# Interface swaps in a nanobody against a phosphopantetheinyl transferase

The target was a phosphopantetheinyl transferase from Neorhizobium.

Target sequence: MTYAVEKTGLDVPRDWVIAATVSAARAAFSGLQALSDVEIAQGARFLRSEDGERYRAAHLLKRHLLGATTGERPQELQFDREVNGKPVLRGITPLDFNLSHSDDWVIAGVSLTGRIGVDVEAERPEPFWREIAGSFLTPAELVAARDSDFLKFWTAKEAGLKAHGAGFAIMPNGVTVAEDGDGFAMQVESMVLRCSWQGLDETHMLAVATTGDMPEIAICRNAAELTAALERISVPVSAAASG

Starting nanobody, numbered sequentially along the chain: QVQLQESGGGLVQAGGSLTLSCAVSGLTFSGYNMGWFRQAPGKEREFVAAISDDGDDIYYTDSVKGRFTISRDNAKNTVFLQMNSLKPEDTAVYYCAASNLPGFANPKLFQLYSYWGQGTQVTVSS

A model of the two together, with the target as the first chain:
């Protein structure tokens, strides 16, 4: 005798970010045919094999995250672009998603509660950041920021602008990232975003910006961790545990 | 030595089409975001279009949306700008540019591009 128990609660995450290594994604999705013909063709256009592998890993991660979130089969998801070029999921709203990659990391974020942007970057030598600091730091940030802060400012502003999606009218050096309670706040035009940082390893920083609930972040360094994260995301909103 | 070499410019009648190409050498092309900028006589250089290193993020200035298409071929180290429905106001020198900056949310800032081509003239006659 088995009872079907509805498990819907306010503290169940509806918004997720998965940060996975390329090796974790390759192992977890090995043998899966979820990529579209366009994605296969684009991935094959990289001269370096590791660039092609990262591209395929990122798009498999995207499709499996969105599949887990929506209940659709990953291979059947279709995408459009907004007028400014931002990818969107065709015909499924409200839902926002965003991707980022750096070195061996691929990131996919999804929100059912607002807009979302993600950005992952490796630390770079301080002279690199100083060369461009005036292009992305406000005058106040230029004065106050320590050398160790550049990556945080860059990734937060990148994530926030990607969440906003209107892109190019908005100068990053006119957007302030400031402490706000336990997290950080950013305003891009009329859009107010919450922002957080997560170290992924000794050199990589992930920034997440959202107008909705702060997503749960799953860091996946192997196939088992990635599979477990996707299973947690797949829990039916209105259905009992598995039968 | 990094080189960006544009081609495909020329004279065309209003309503016509041109395809610009930019061949890139001396860098790991797959690590670079690519942009097209243009400069008309007596005007400042302005952003036209950009495409991220992996091709996933594409941006256009408003005046060219729906008429211009940016693309890249990472196997040939080449970025393209297909220009359709050309207007006299599209007359300019077009520049290819490359950026290795992390992220790509504001590609219109020409200061963020480290390498530039010599430019190719596009002239649209009425």
């Amino acid at each position: 005798m088995t009872y079907a128990v509805e498990k819907t609660g306010l503290d169940v995450p509806r918004d997720w970010v998965i940060a996975a290594t390329v090796s974790a994604a390759r192992a977890a999705f090995s043998g899966l045919q979820a990529l579209s013909d366009v994605e296969i063709a684009q991935g094959a256009r990289f001269l370096r094999s590791e660039d092609g592998e990262r591209y395929r890993a990122a798009h498999l991660l995207k499709r499996h995250l969105l599949g887990a979130t929506t209940g659709e089969r990953p291979q059947e998801l279709q995408f459009d672009r907004e007028v400014n070029g931002k990818p969107v999921l065709r015909g499924i709203t409200p839902l926002d998603f965003n991707l980022s990659h750096s070195d061996d990391w691929v990131i996919a974020g999804v929100s059912l509660t607002g807009r979302i942007g993600v950005d992952v970057e490796a630390e770079r030598p301080e002279p690199f950041w100083r060369e461009i600091a005036g292009s992305f730091l406000t005058p106040a940030e230029l004065v106050a920021a320590r050398d160790s802060d550049f990556l945080k400012f860059w990734t937060a502003k990148e994530a926030g602008l990607k969440a906003h999606g209107a892109g190019f009218a908005i100068m990053p050096n006119g957007v302030t990232v400031a402490e706000d309670g336990d997290g950080f706040a950013m305003q891009v035009e009329s859009m107010v975003l919450r922002c957080s940082w997560q170290g992924l390893d000794e050199t990589h920083m992930l920034a997440v910006a959202t107008t909705g609930d702060m997503p749960e972040i799953a860091i996946c360094r192997n196939a088992a961790e990635l599979t477990a994260a996707l299973e947690r995301i797949s829990v039916p909103v209105s259905a009992a545990a598995s039968g | 030595q990094v080189q960006l070499q544009e081609s495909g410019g020329g004279l065309v009648q209003a309503g016509g089409s041109l395809t610009l190409s930019c061949a890139v050498s001396g860098l790991t092309f797959s690590g670079y975001n690519m942009g097209w900028f243009r400069q008309a006589p007596g005007k400042e250089r302005e952003f036209v279009a950009a495409i991220s290193d992996d091709g996933d993020d594409i941006y256009y200035t408003d005046s060219v949306k729906g008429r211009f298409t940016i693309s890249r071929d990472n196997a040939k180290n080449t970025v393209f700008l297909q220009m359709n429905s050309l207007k006299p106001e599209d007359t300019a020198v077009y520049y290819c540019a490359a950026s290795n900056l992390p992220g790509f949310a504001n590609p219109k800032l020409f200061q963020l591009y480290s390498y530039w081509g010599q430019g190719t003239q596009v002239t649209v006659s009425s």

All structures and effects on binding were computed from predictions of the interface, and none was measured.

## 1. Ser30Glu/Asp56Val/Gly103His

In the starting nanobody, the first reference, CDR1 Ser30 lay against target Phe46 and hydrogen-bonded to Asp51. CDR2 Asp56 hydrogen-bonded to target His59 and Arg81, and CDR3 Gly103 grazed target Asp119, Trp154 and Glu158. What these swaps did to predicted binding was weaken it greatly. The mutant could not be placed reliably, and no single swap could be blamed.

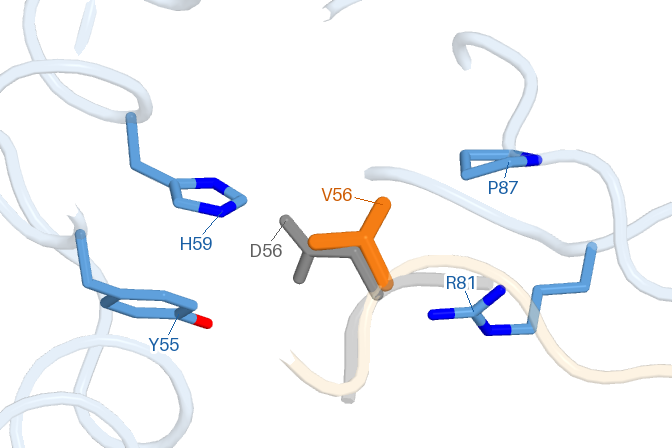
Asp56Val, overlaid on the reference pose, near target Tyr55, His59 and Arg81, with the old side chain gray, the new one orange and target residues blue. The close-ups each come from a single predicted structure, whose polar contacts are dashed; the text goes by what most predictions agree on, which may be fewer bonds.

## 2. Ser30Asp

Ser30, which touched target Phe46 and Asp51, was swapped alone. The predicted outcome was a large loss of binding. No dependable pose emerged, but replacing a hydroxyl with a carboxylate beside target Asp51 plausibly turned a hydrogen bond into repulsion.

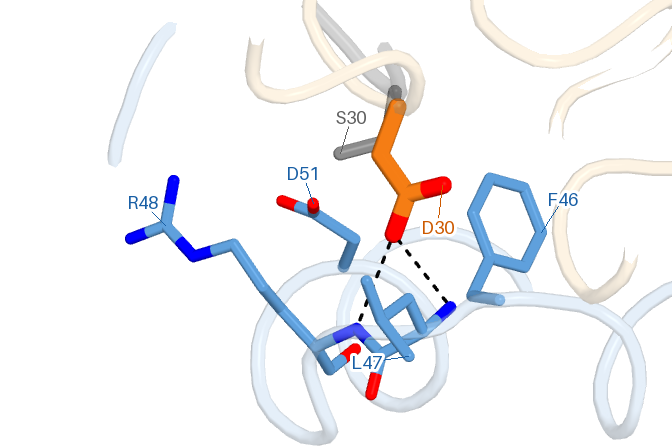
Ser30Asp with target Phe46, Leu47, Arg48 and Asp51.

## 3. Asp56His

Asp56 hydrogen-bonded to target His59 and, through a backbone contact, to Arg81. For this binder, Asp56His was predicted to hinder binding severely. The mutant's position was uncertain. A short carboxylate probably suited these neighbors better than a bulkier, largely neutral ring.

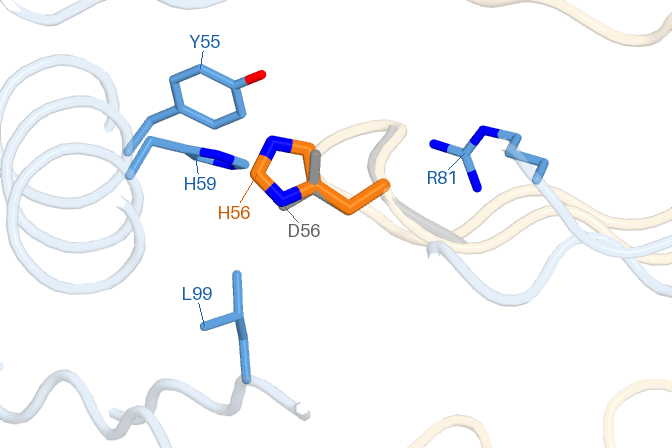
Asp56His, overlaid on the reference pose, near target Tyr55, His59, Arg81 and Leu99.

## 4. Tyr59Leu/Gly103Arg/Phe104Tyr

CDR2 Tyr59 rested on target Phe168. In CDR3, Gly103 brushed target Asp119, Trp154 and Glu158, and Phe104 made a backbone hydrogen bond with Glu158. With these swaps, predicted binding suffered heavily, and no reliable pose was found. Lost aromatic packing or crowding at the former glycine could have contributed.

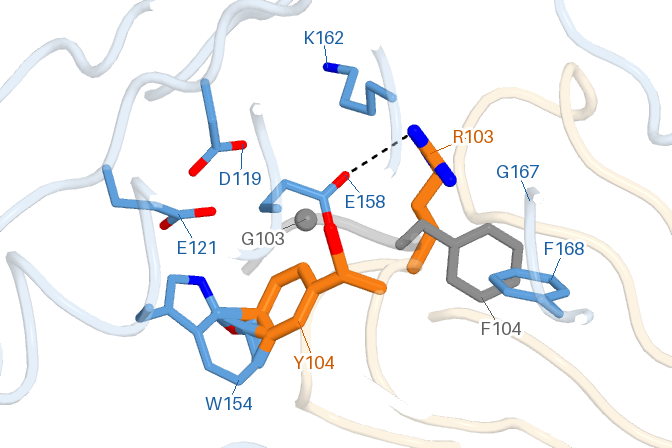
Phe104Tyr and Gly103Arg with target Asp119, Trp154, Glu158 and Phe168.

## 5. Thr28Ser/Gly55Gln/Tyr59Ile

CDR1 Thr28 made slight contact with target Arg48, as did CDR2 Gly55 with target Gln42 and Arg81, while Tyr59 leaned on target Phe168. Together the swaps weakened predicted binding sharply, leaving no trustworthy pose. This mutant, like the previous one, lacked the Tyr59 ring, but neither isolated that change.

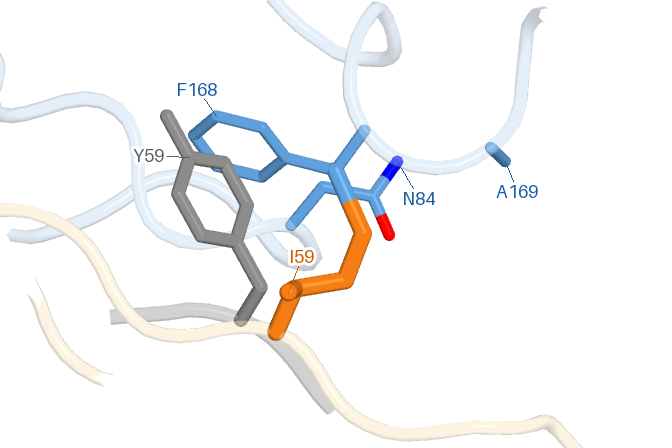
Tyr59Ile with target Asn84, Phe168 and Ala169.

## 6. Leu109Trp

CDR3 Leu109 lay against target Met171 and Pro172. The predicted outcome of Leu109Trp was a gain in binding, and the mutant became the reference. Trp109 packed against Met171, and binder Thr28 settled onto target Arg48. A broad indole may have suited this nonpolar patch, though the contacts did not clearly explain the gain.

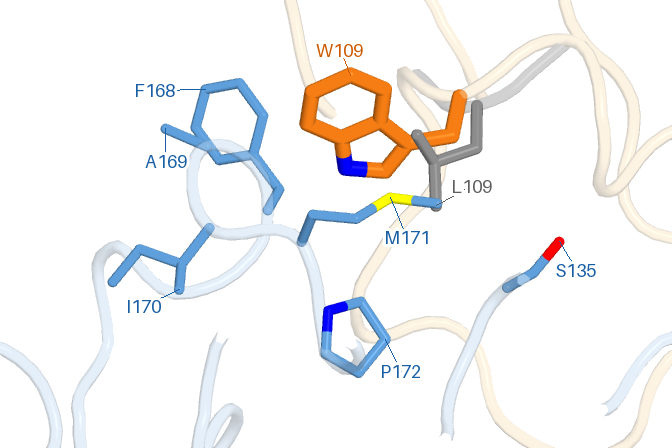
Leu109Trp with target Phe168, Ile170, Met171 and Pro172.

## 7. Ser30Asp

This swap was repeated in the Trp109 background, where Ser30 still touched target Phe46 and hydrogen-bonded to Asp51. For this binder, it was predicted to hinder binding greatly.

Asp30 stayed on target Phe46 and hydrogen-bonded to the backbone of Leu47 and Arg48, but sat close to the like-charged Asp51. Despite some new contacts elsewhere, binder Asp53 lost its hydrogen bond to target His101, and framework Asp73 lost its salt bridge to target Arg45. A charged, larger replacement for serine seemed to unsettle the surrounding interface.

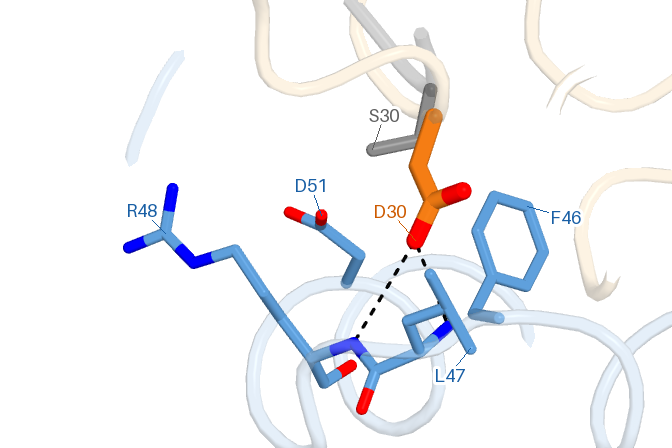
Ser30Asp beside target Phe46, Leu47, Arg48 and Asp51.

## 8. Asn100Asp/Gly103Val/Ala105Ser

In CDR3, Asn100 grazed target Arg124, Gly103 made a backbone hydrogen bond with target Glu121, and Ala105 contacted target Glu158 and Leu161. With these swaps, predicted binding suffered.

Asp100 gained a backbone hydrogen bond with Arg124 and Ser105 an extra hydrogen bond to Glu158. However, Val103 held no lasting contact, and binder Pro102 came off target Arg124 and Phe128. The added polar bonds apparently did not offset the looser seating of the loop.

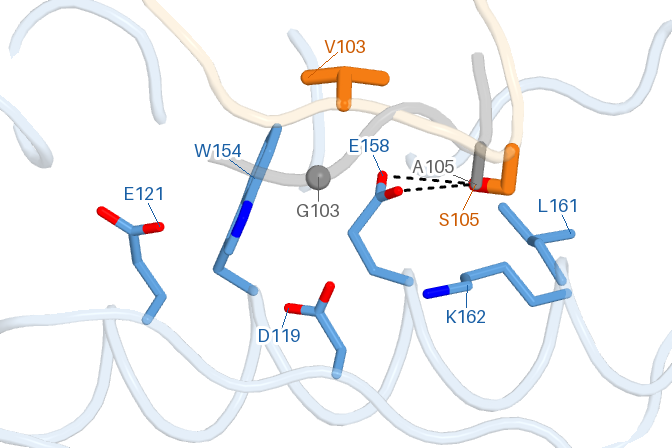
Ala105Ser and Gly103Val with target Glu121, Trp154, Glu158 and Leu161.

## 9. Ala105Ile

Ala105 sat against the target helix bearing Glu158 and Leu161, with a backbone hydrogen bond to Glu158. What Ala105Ile did to predicted binding was weaken it greatly.

Ile105 kept those contacts and also reached target Trp154, Lys157 and Pro172. Yet hydrogen bonds from binder Asp53 to target His101 and from binder Asn106 to target Glu158 disappeared. The branched side chain may have shifted the nanobody, so that touching more residues did not mean fitting better.

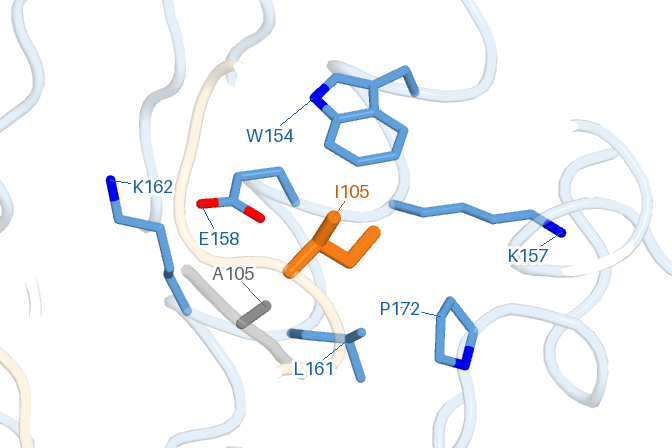
Ala105Ile with target Trp154, Lys157, Glu158, Leu161 and Pro172.

## 10. Tyr113Lys

CDR3 Tyr113 had no persistent contact with the target. The predicted outcome of Tyr113Lys was a gain in binding, and the swap joined Trp109 in the reference.

Lys113 formed a salt bridge with Glu131 on a target helix, and binder Trp109 gained packing against target Phe136 and Trp154. Some contacts lapsed, including the bond between binder Gly103 and target Glu121. The likely benefit was a long, positive side chain reaching an acid that tyrosine had left unused.

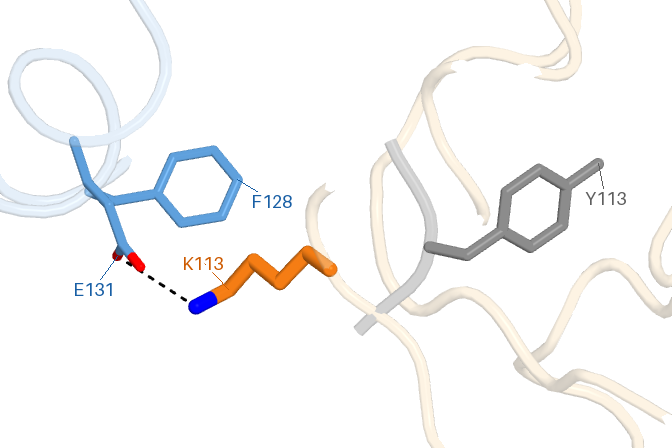
Tyr113Lys with target Phe128 and Glu131.

## 11. Phe104Ile/Pro107Ala/Leu112Lys

In CDR3, Phe104 made a backbone hydrogen bond with target Glu158, Pro107 rested on target Phe168, and Leu112 touched target Ser135. For this binder, the three swaps were predicted to help binding, and all were carried forward.

Ile104 and Ala107 both packed against Phe168, whereas Lys112 found no regular partner. Binder Pro102 gained a backbone hydrogen bond with target Trp154, although target Glu158 lost its bonds to binder positions 104 and 109. Closer nonpolar packing around Phe168 was a plausible cause, but no swap was tested alone.

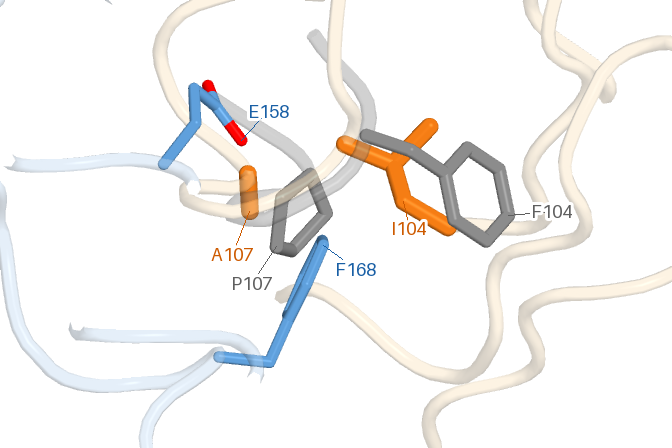
Phe104Ile and Pro107Ala with target Glu158 and Phe168.

## 12. Asp56Glu/Tyr59Val/Ala105Leu

Asp56 hydrogen-bonded to target His59 and Arg81, Tyr59 lay on target Phe168, and Ala105 touched target Leu161. On making these swaps, predicted binding suffered.

Glu56 kept the His59 bond and touched target Leu99 but lost Arg81. Val59 only skimmed Phe168, while Leu105 spread onto target Trp154, Glu158 and Pro172. The weakened CDR2 contacts may have outweighed this added packing, or leucine may itself have fitted poorly.

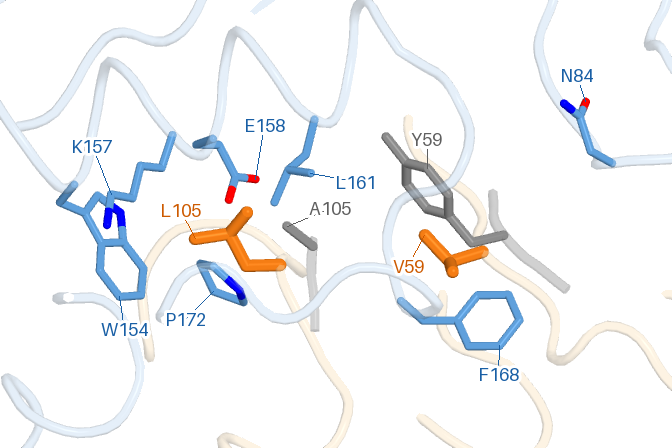
Ala105Leu and Tyr59Val with target Trp154, Glu158, Leu161, Phe168 and Pro172.

## 13. Asp56His/Ile58Asp/Pro102Phe

Asp56 bonded to target His59 and Arg81, and its CDR2 neighbor Ile58 packed against target Arg81 and Gly85. Pro102 nestled among target Glu121, Arg124, Phe128, Trp129 and Trp154. The swaps weakened predicted binding drastically, and the mutant had no reliable placement. Asp56His had already been damaging alone, so the cost of the other two remained unknown.

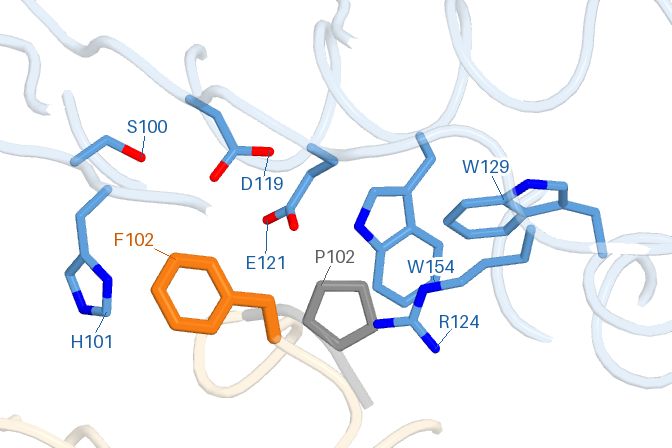
Pro102Phe, overlaid on the reference pose, near target Glu121, Arg124, Trp129 and Trp154.

## 14. Thr28Ser/Asp53Arg/Gly103Arg

Thr28 grazed target Arg48, CDR2 Asp53 hydrogen-bonded to target His101, and Gly103 lightly touched target Glu121 and Glu158. The predicted outcome was a large loss of binding, with no dependable pose. Charge reversal at position 53 could have been responsible, as could a lack of room for arginine at 103, despite the nearby acids.

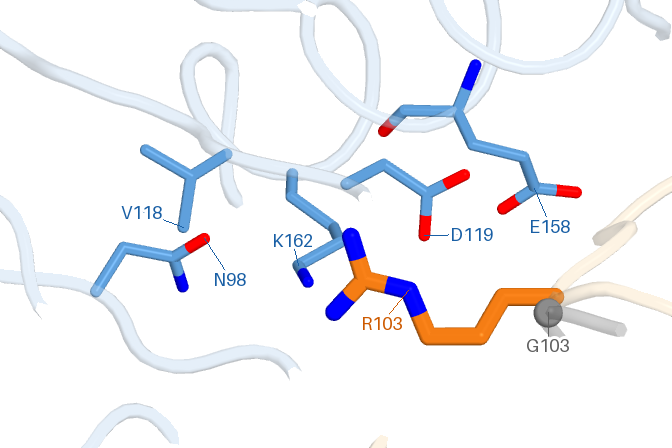
Gly103Arg, overlaid on the reference pose, near target Asp119, Glu158 and Lys162.

## 15. Ser30Arg

Ser30 still lay against target Phe46 and hydrogen-bonded to Asp51. For this binder, Ser30Arg was predicted to hinder binding severely.

Arg30 formed a salt bridge with Asp51, but left Phe46 and approached the positive target residues Arg48 and Arg54. With both charges now disfavored, this mixed-charge site appeared to prefer a small, neutral hydrogen-bond donor.

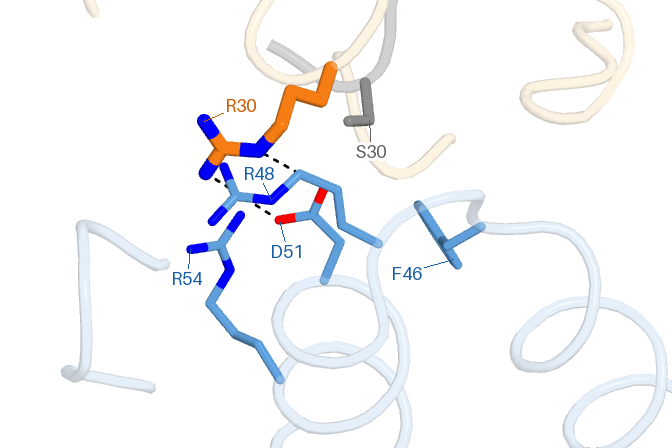
Ser30Arg with target Phe46, Arg48, Asp51 and Arg54.

## 16. Asp53Leu/Asp57Tyr/Trp109Tyr

Asp53 hydrogen-bonded to target His101, CDR2 Asp57 formed a salt bridge with target Lys162, and Trp109 rested on target Pro172. With these swaps, predicted binding suffered greatly, and the pose was unresolved. Removing two paired carboxylates was a plausible cause, though it could not be separated from the smaller ring at 109.

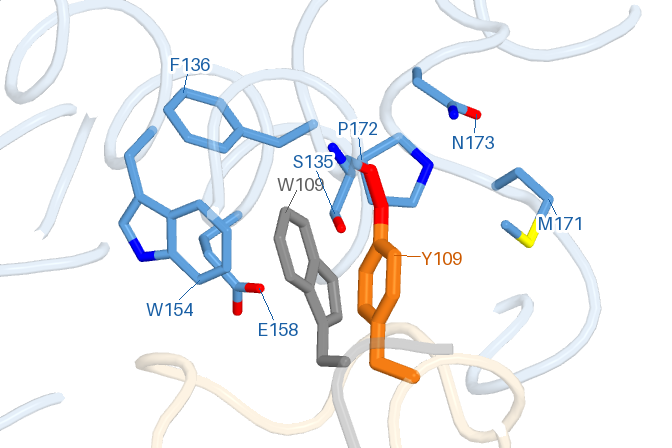
Trp109Tyr with target Phe136, Trp154, Met171 and Pro172.

## 17. Ala50Ile/Asp54Pro/Asn106Trp

In CDR2, Ala50 touched target Phe168, and Asp54 lay against target Phe46 and hydrogen-bonded to His101. CDR3 Asn106 contacted target Pro172. What the swaps did to predicted binding was weaken it greatly.

Ile50 stayed on Phe168, Pro54 touched target Phe46 and Tyr55, and Trp106 added contacts with target Trp154 and Glu158. However, both position 54 and binder Asp53 lost their bonds to His101, and binder Ser30 left Phe46. Losing this polar anchor probably cost more than the added packing returned.

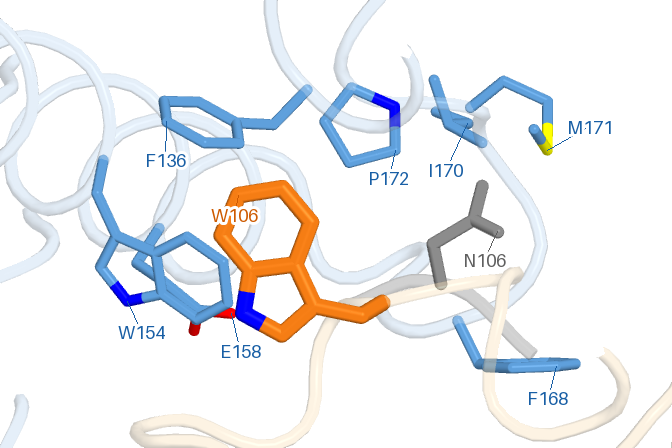
Asn106Trp with target Trp154, Glu158, Phe168 and Pro172.

## Final design and target preferences

The best design was mutant 11, which carried Phe104Ile/Pro107Ala/Leu109Trp/Leu112Lys/Tyr113Lys, all in CDR3. Its interface was confidently modelled, and its predicted binding was far better than that of the starting nanobody.

Final sequence: QVQLQESGGGLVQAGGSLTLSCAVSGLTFSGYNMGWFRQAPGKEREFVAAISDDGDDIYYTDSVKGRFTISRDNAKNTVFLQMNSLKPEDTAVYYCAASNLPGIANAKWFQKKSYWGQGTQVTVSS

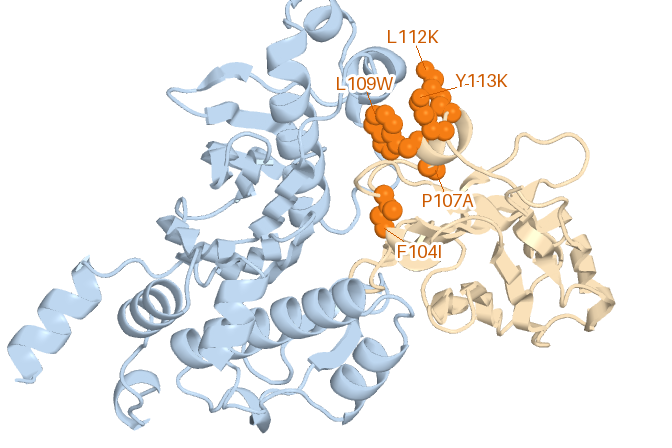
The final complex, with the target pale blue, the binder pale orange and side chains that differ from the start as orange spheres.

On one side of the interface, the predictions favored short polar binder residues: a neutral Ser30 against target Phe46 and Asp51, Asp53 and Asp54 at target His101, and Asp56 at target His59 and Arg81. Salt bridges from binder Asp57 to target Lys162 and from binder Asp73 to target Arg45 completed this network.

On the other side, they favored fitted nonpolar packing. Binder Pro102 sat among target Phe128, Trp129 and Trp154, Ala105 met target Leu161, and binder Phe47, Ala50, Tyr59, Ile104 and Ala107 surrounded target Phe168. Single swaps supported a large aromatic at binder position 109, near target Met171 and Pro172, and a positive side chain at 113, facing target Glu131.

The predictions argued against a charge at binder position 30, histidine at 56, isoleucine at 105, and extra packing gained at the expense of the bonds to target His101. Replacing binder Gly103 or Tyr59 was also disfavored, although only in combination with other swaps.